# Nanobody variants against translation initiation factor IF-1

The target is translation initiation factor IF-1: MAKEELLEFPGTVSELLPNATFRVKLENDHEIIAHTAGKMRKNRIRVLAGDKVLVEMTPYDLTKGRITYRFK

The starting nanobody, numbered sequentially rather than by an antibody scheme: QLQLVESGGGLVQAGGSLRLSCTASGSLGNAGWFRQGPGKEREFVAYILGSGGSTYYADSVKGRFTISRDNAKNTLYLQMNSLKSEDTAVYYCAARELIGGQREFVWGKGTRVTVSS

The predicted pose of the binder on its target:
Amino acid sequence: MAKEELLEFPGTVSELLPNATFRVKLENDHEIIAHTAGKMRKNRIRVLAGDKVLVEMTPYDLTKGRITYRFK
Amino acid sequence: QLQLVESGGGLVQAGGSLRLSCTASGSLGNAGWFRQGPGKEREFVAYILGSGGSTYYADSVKGRFTISRDNAKNTLYLQMNSLKSEDTAVYYCAARELIGGQREFVWGKGTRVTVSS
């Protein structure tokens, strides 16, 4: 299982959830639960509902992901 | 490192159209357009996936702008229709690249678009 299999998709944050997690709506209304990447937390990048983001996912669990970028 | 060169910017009247191009020095993966207007922070405009070609747009440009790509020419396009004065900005091409094990944006130098009334 290689790291090159990670997928990255745009999405919109629909909801802030407990424990620094986020509900993110991808295309076709598919929703996932994501956390921010450590680099984003280190840089104090805040994610709010309505923000457009990039989410990294594995093809083996399409319900969870990691937010790697916040569009402005 | 991948290099990106934008072209096609210029002066256009409101309601007009303009097509931007971005030529890459190699294959493009996921890529998009961003813009920075006077006194504003750089903002997202449009994004296109390398696989499958799915497109995404900022709400402010939906229905007016169309992103597309020509993989044989390593070129990304932005068709801008029904231009408004608030579209005045420097437009940047950006590609999402794996650099040193991390996904990063690689940026072009920008092309200026001015929309006059």

All structures here, and all verdicts on whether a mutation strengthens, weakens or maintains binding, are computed rather than measured.

1. What do valine in place of Ser54 and leucine in place of Arg103 do to the binder's affinity? In the starting template, Ser54 grazes target Glu27, while Arg103 hydrogen-bonds to the target's Leu6 backbone and rests against its Glu8. Predicted affinity falls sharply. No reliable bound structure emerges, though leucine's side chain cannot supply arginine's hydrogen bond.

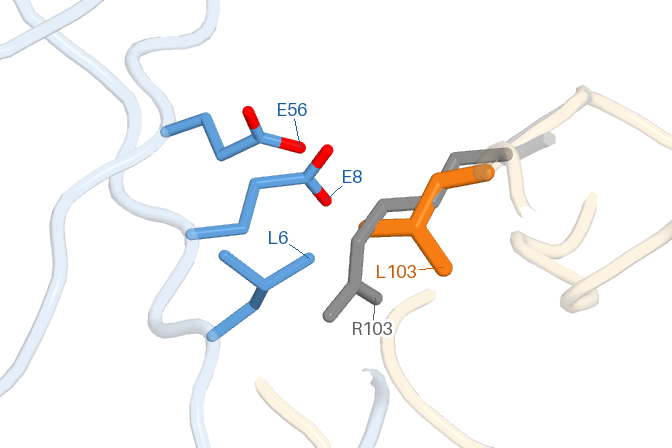
Leucine (orange) in place of Arg103 (gray), with target Leu6, Glu8 and Glu56 in blue. The close-ups each come from a single predicted structure, whose polar contacts are dashed; the description keeps to bonds found in a majority of the models.

2. Binder Tyr56 touches target Pro10 and hydrogen-bonds to Glu27, and binder Phe105 lies against target Leu54 and Tyr69. Is binding up, down or flat with histidine in place of Tyr56 and tyrosine in place of Phe105? Far down, by prediction. The complex cannot be modelled with confidence, but a hydroxyl at 105 may be costly to bury.

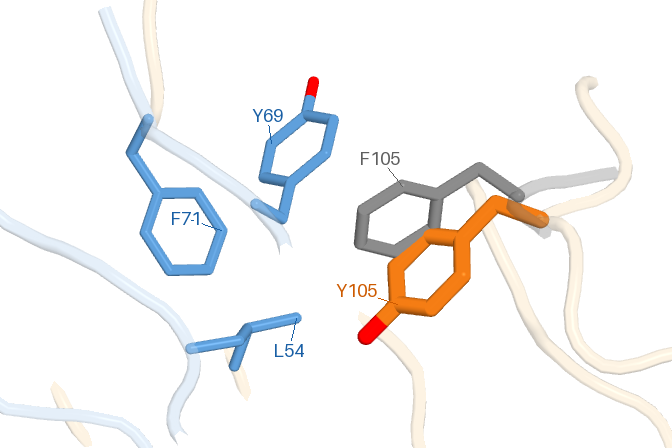
Tyrosine in place of Phe105, overlaid on the template's pose beside target Leu54, Tyr69 and Phe71.

3. Binder Leu49 sits on target Pro10, and binder Arg103 meets target Leu6 and Glu8. Are isoleucine in place of Leu49 and serine in place of Arg103 beneficial? No, they are predicted to be very detrimental. There is no trustworthy pose to inspect, although serine is probably too short to reach arginine's partners.

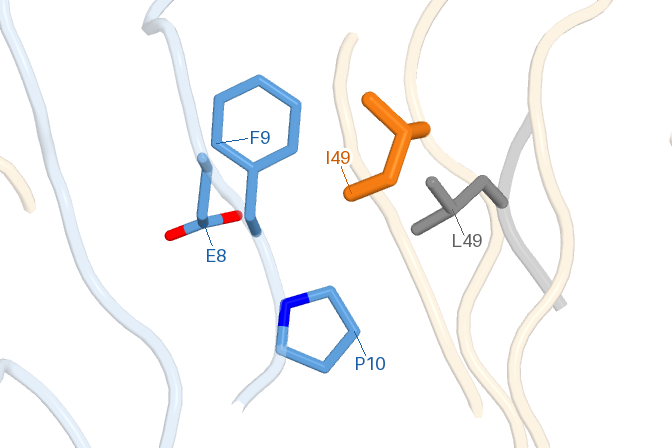
Isoleucine in place of Leu49, near target Glu8, Phe9 and Pro10.

4. Can a variant with methionine in place of Tyr56 and phenylalanine in place of Arg103 out-bind the template? The tyrosine contacts target Pro10 and Glu27, the arginine target Leu6 and Glu8. Yes, it is predicted to, and it becomes the template. Met56 nestles against target Pro10, Lys52 and Phe71, while Phe103 covers target Leu6, Leu7, Glu8 and Glu56. Broader packing plausibly outweighs the lost hydrogen bonds, though neither mutation can claim the gain alone.

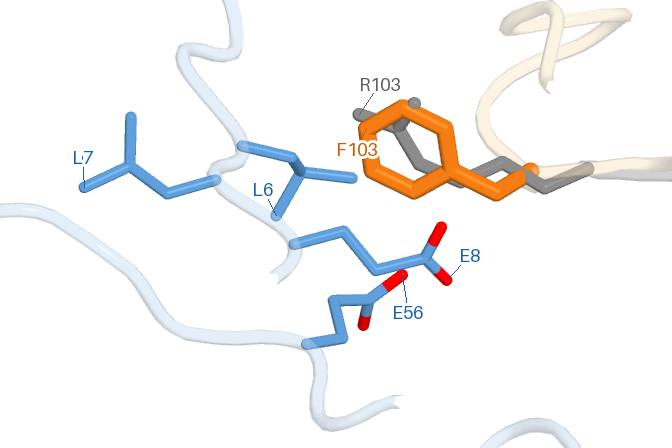
Phenylalanine in place of Arg103, with target Leu6, Leu7, Glu8 and Glu56.

5. How does affinity respond to tyrosine in place of Met56 and leucine in place of Phe103? The methionine touches target Pro10, Lys52 and Phe71, and the phenylalanine spans target Leu6 to Glu8, plus Glu56. Computed affinity drops steeply. Tyr56 returns to target Pro10 and Glu27, and Leu103 reaches only target Glu8. Binder Tyr47 also leaves target Pro10 and hydrogen-bonds to Glu8. Thinner packing is the likely cost.

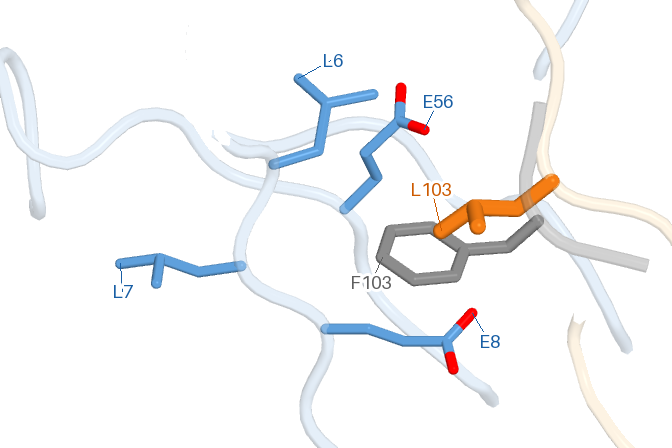
Leucine in place of Phe103, beside target Leu6, Leu7, Glu8 and Glu56.

6. Binder Leu98 only brushes target Leu6, whereas binder Phe105 presses on target Leu54 and Tyr69. Does binding rise, fall or hold with aspartate in place of Leu98 and asparagine in place of Phe105? It is predicted to fall a long way. No dependable pose results, but a small amide seems a poor substitute for a ring on this hydrophobic patch.

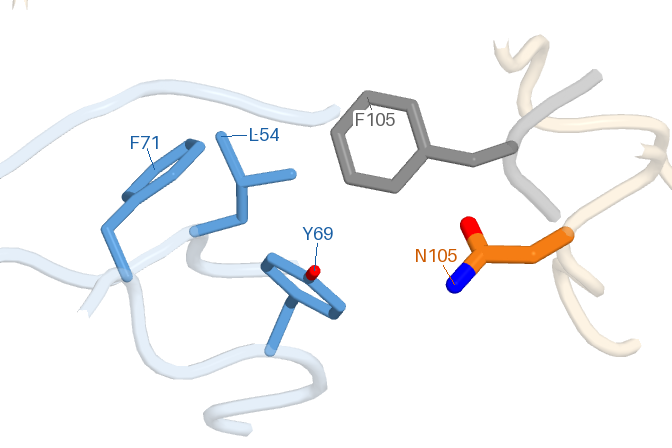
Asparagine in place of Phe105, with target Leu54, Tyr69 and Phe71.

7. Do methionine in place of Arg96 and arginine in place of Gly101 help engagement? Arg96 forms a salt bridge with target Glu8, leans on its Leu54 and hydrogen-bonds to its Thr68, while Gly101 skims target Leu6. No, the predicted harm is large. The binder's placement becomes uncertain, and removing the charge that pairs with Glu8 is one plausible cause.

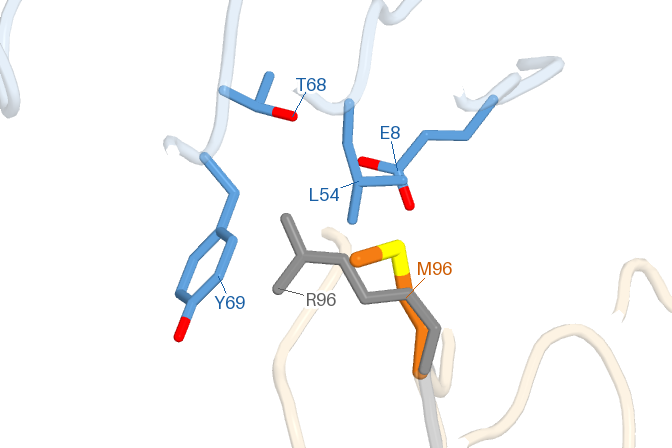
Methionine in place of Arg96, overlaid on the template's pose with target Glu8, Leu54, Thr68 and Tyr69.

8. Binder Tyr47 fits against target Pro10, Leu54 and Phe71, and binder Phe103 covers target Leu6 to Glu8 and Glu56. Can tryptophan in place of Tyr47 and valine in place of Phe103 beat the template? No, predicted binding falls far short. Without a credible pose, one can only suspect that tryptophan crowds its site or valine underfills its own.

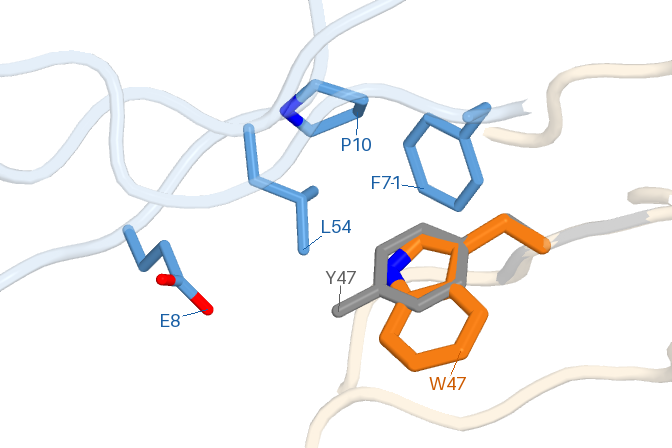
Tryptophan in place of Tyr47, overlaid on the template's pose with target Glu8, Pro10, Leu54 and Phe71.

9. What happens to affinity with leucine in place of Tyr47 and tyrosine in place of Phe103? The old rings occupy the target's Pro10, Leu54 and Phe71 patch and its surface around Glu8, respectively. Modelled affinity decreases. Leu47 keeps only target Pro10. Tyr103 hydrogen-bonds to the target's Leu6 backbone but loses its Leu7 and Glu56, and binder Phe44 loses its backbone hydrogen bond to target Lys72. The new bond apparently cannot repay these losses.

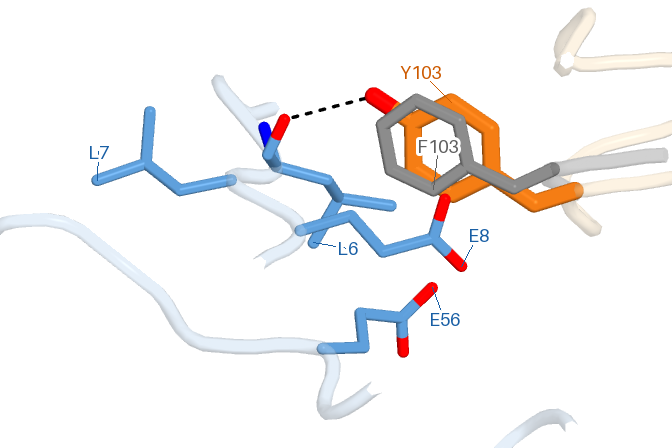
Tyrosine in place of Phe103, near target Leu6, Leu7, Glu8 and Glu56.

10. Binder Leu49 touches target Pro10, and binder Gln102 hydrogen-bonds to target Arg66. Is binding up, down or flat with methionine in place of Leu49 and glutamate in place of Gln102? Up, by prediction, and this variant becomes the template. Met49 reaches target Phe9 as well as Pro10, while Glu102 hardly meets target Lys39. Methionine's flexible reach may help, as may negative charge near a lysine.

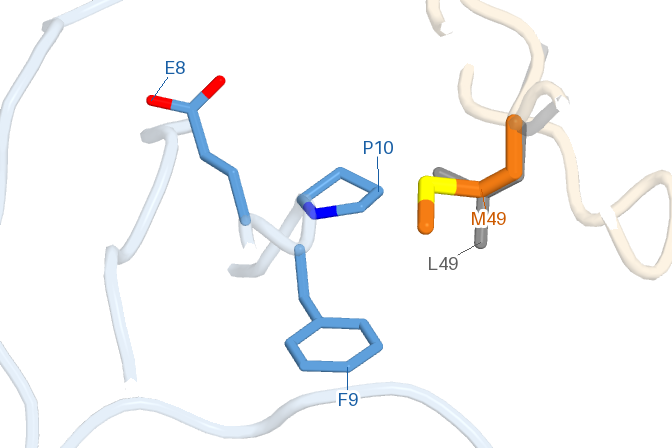
Methionine in place of Leu49, with target Glu8, Phe9 and Pro10.

11. Is there a benefit to leucine in place of Met49 and tryptophan in place of Phe103? Met49 lies on target Phe9 and Pro10, and Phe103 on target Leu6 to Glu8 and Glu56. No, predicted binding suffers. Leu49 gives up target Phe9, and Trp103 loses target Leu7 while hydrogen-bonding to Glu56. Either packing loss could be responsible.

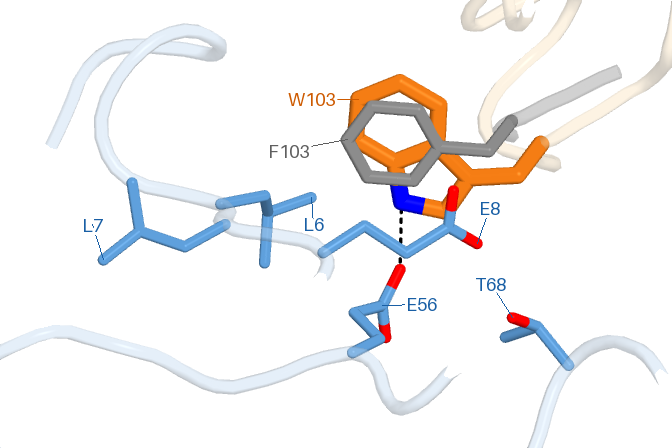
Tryptophan in place of Phe103, with target Leu6, Leu7, Glu8, Glu56 and Thr68.

12. Binder Ser54 now hydrogen-bonds to target Glu27, and binder Arg96 engages target Glu8, Leu54 and Thr68. Can glycine in place of Ser54 and asparagine in place of Arg96 outdo the template? No, computed binding is much weaker. Gly54 scarcely reaches Glu27. Asn96 retains only Glu8, with a hydrogen bond replacing the salt bridge, and binder Glu104 loses its salt bridge to target Lys39. A short, neutral amide probably cannot match arginine's reach and charge.

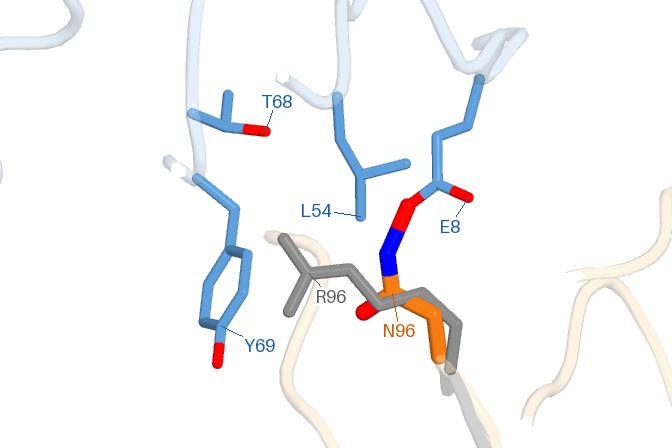
Asparagine in place of Arg96, beside target Glu8, Leu54, Thr68 and Tyr69.

13. What do arginine in place of Ser54 and asparagine in place of Glu102 do to affinity? The serine hydrogen-bonds to target Glu27, and the glutamate grazes target Lys39. Nothing meaningful: predicted affinity holds steady, and the template stays. Arg54 rests against Glu27 without a salt bridge, and Asn102 brushes target Arg66. These look like exchanges of one modest contact for another.

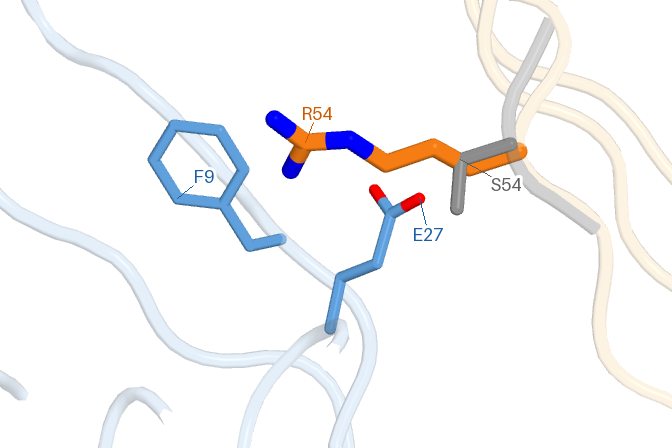
Arginine in place of Ser54, near target Phe9 and Glu27.

14. Binder Met49 covers target Phe9 and Pro10, and binder Phe103 covers target Leu6 to Glu8 and Glu56. Which way does binding go with leucine in place of both Met49 and Phe103? Down, the prediction says. Leu49 holds only target Pro10, and Leu103 only target Glu8. Being hydrophobic seems insufficient when a side chain spans less of the surface.

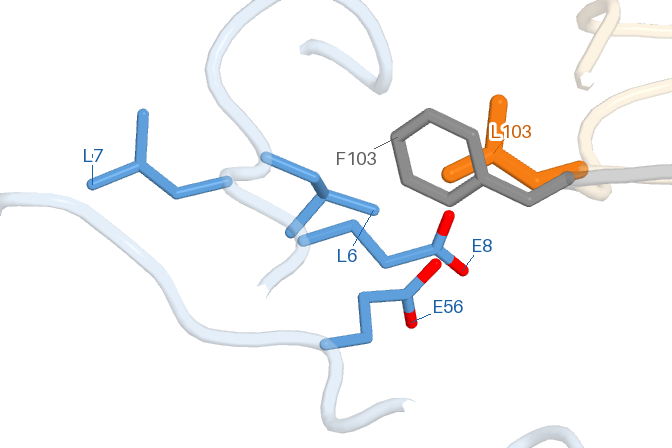
Leucine in place of Phe103, with target Leu6, Leu7, Glu8 and Glu56.

15. Do phenylalanine in place of Tyr47 and tryptophan in place of Glu104 improve engagement? Tyr47 meets target Pro10, Leu54 and Phe71, and Glu104 pairs with target Lys39. No, they are predicted to hurt badly. Phe47 loses Pro10, and Trp104 lies against Lys39 with no charge to offer. Binder Phe103 gains a backbone hydrogen bond to that lysine, but binder Phe44, Asp59 and Phe105 lose their respective links to target Lys72, Lys52 and Leu54. This suggests a disturbance across the interface.

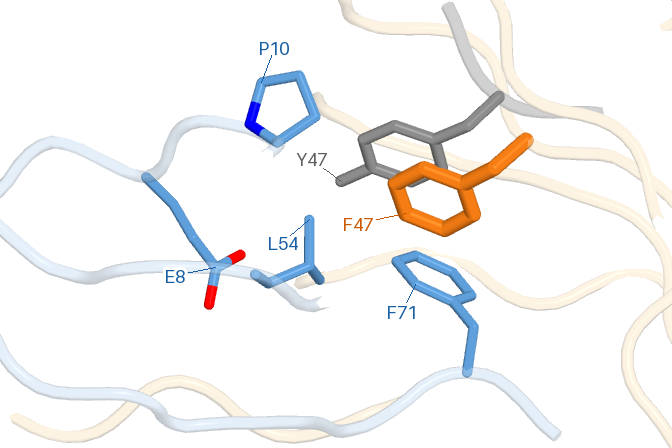
Phenylalanine in place of Tyr47, beside target Glu8, Pro10, Leu54 and Phe71.

16. Binder Met56 contacts target Pro10, Lys52 and Phe71, and binder Phe105 contacts target Leu54 and Tyr69. Can asparagine in place of Met56 and tryptophan in place of Phe105 surpass the template? No, expected binding falls short. Trp105 keeps the same partners, but Asn56 merely skims Pro10. Binder Phe34 leaves target Phe71, binder Phe44 and Asp59 lose their polar links, and binder Lys62 approaches the like-charged target Lys52. Lost packing and repulsion may both contribute.

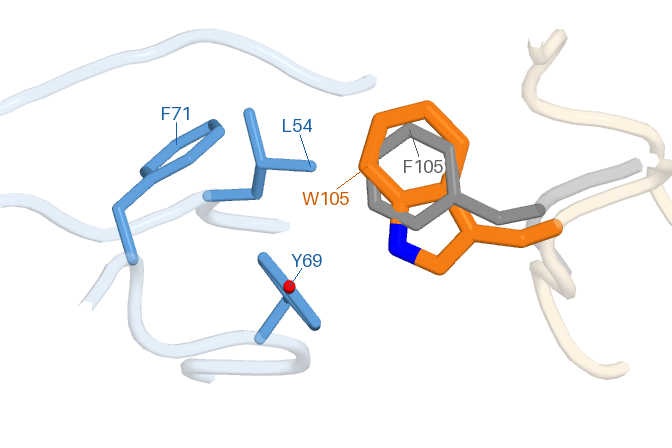
Tryptophan in place of Phe105, near target Leu54, Tyr69 and Phe71.

17. How does affinity change with methionine in place of Tyr47 and glutamine in place of Met56? Both old residues touch target Pro10 and Phe71, with the tyrosine also on target Leu54 and the methionine on target Lys52. Predicted affinity plunges. No convincing pose is found, perhaps because the same hydrophobic patch loses a ring and gains a polar neighbor.

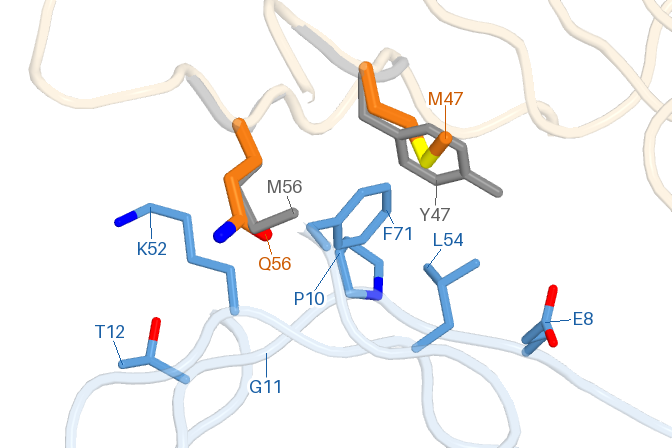
Glutamine in place of Met56 and methionine in place of Tyr47, overlaid on the template's pose with target Glu8, Pro10, Gly11, Thr12, Lys52, Leu54 and Phe71.

18. Binder Glu102 makes glancing contact with target Lys39, and binder Phe103 lies over target Leu6 to Glu8 and Glu56. Is binding up, down or flat with aspartate in place of Glu102 and arginine in place of Phe103? Up, by prediction, and both mutations are kept. Asp102 forms salt bridges with target Lys3 and Lys39. Arg103 pairs with target Glu56, touches its Glu8 and hydrogen-bonds to its backbone at Lys3 and Leu6. Binder Leu98 and Phe105 gain contact with target Glu4 and Phe71, respectively. The matched charges plausibly outweigh losses elsewhere, including binder Glu104's salt bridge to Lys39.

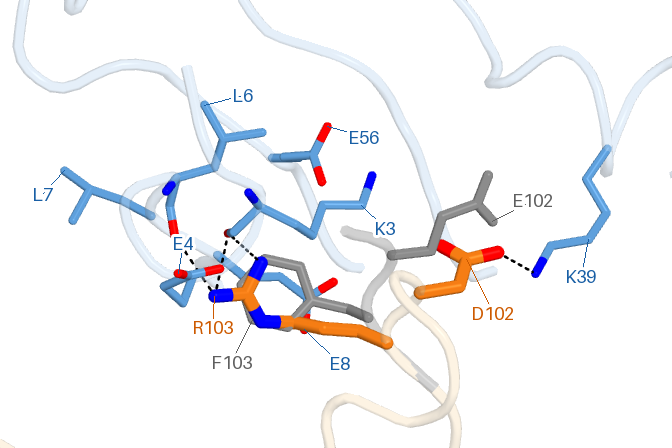
Arginine in place of Phe103 and aspartate in place of Glu102, with target Lys3, Glu4, Leu6, Leu7, Glu8, Lys39 and Glu56.

Variant 18 is the best overall, with a confidently modelled interface and far better predicted binding than the start. It differs from the start by Met49, Met56 and Asp102, since position 103 is arginine again.

Its sequence: QLQLVESGGGLVQAGGSLRLSCTASGSLGNAGWFRQGPGKEREFVAYIMGSGGSTMYADSVKGRFTISRDNAKNTLYLQMNSLKSEDTAVYYCAARELIGGDREFVWGKGTRVTVSS

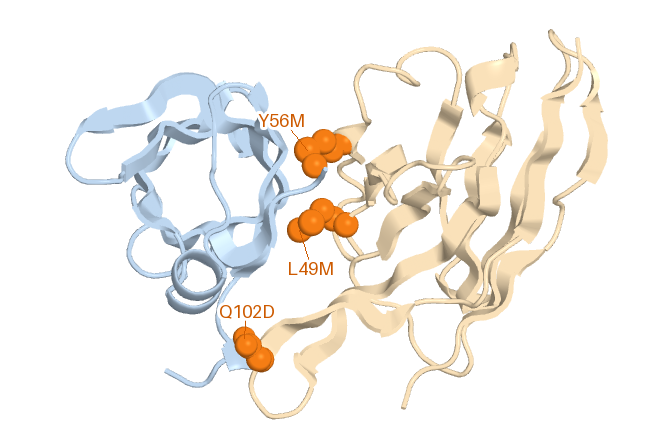
The whole final complex, with the target pale blue, the binder pale orange and side chains that differ from the start as orange spheres.

What does IF-1 want from a binder? The predictions favor hydrophobic cover over the target's Phe9, Pro10, Leu54, Tyr69 and Phe71. The binder supplies this with rings at Phe34, Phe44, Tyr47 and Phe105, and with flexible methionines at 49 and 56.

Around that patch, they favor complementary charges: binder Arg96 with target Glu8, binder Glu41 with target Lys72, binder Asp59 with target Lys52, and binder Asp102 with target Lys3 and Lys39. Binder position 103 seems to depend on its surroundings. Phenylalanine offers broad packing, while arginine alongside Asp102 ties the target's backbone to a salt bridge with its Glu56. Binder position 54 looks more forgiving, at least toward arginine.

The predictions disfavor variants that neutralize binder Arg96, replace Tyr47 or Phe105, put histidine or an amide at 56, or shrink 103 to leucine, valine or serine. Extra bulk is no shortcut either, as every variant that adds a tryptophan is predicted to bind less well. Because the mutations come in pairs, these preferences for individual positions remain inferences.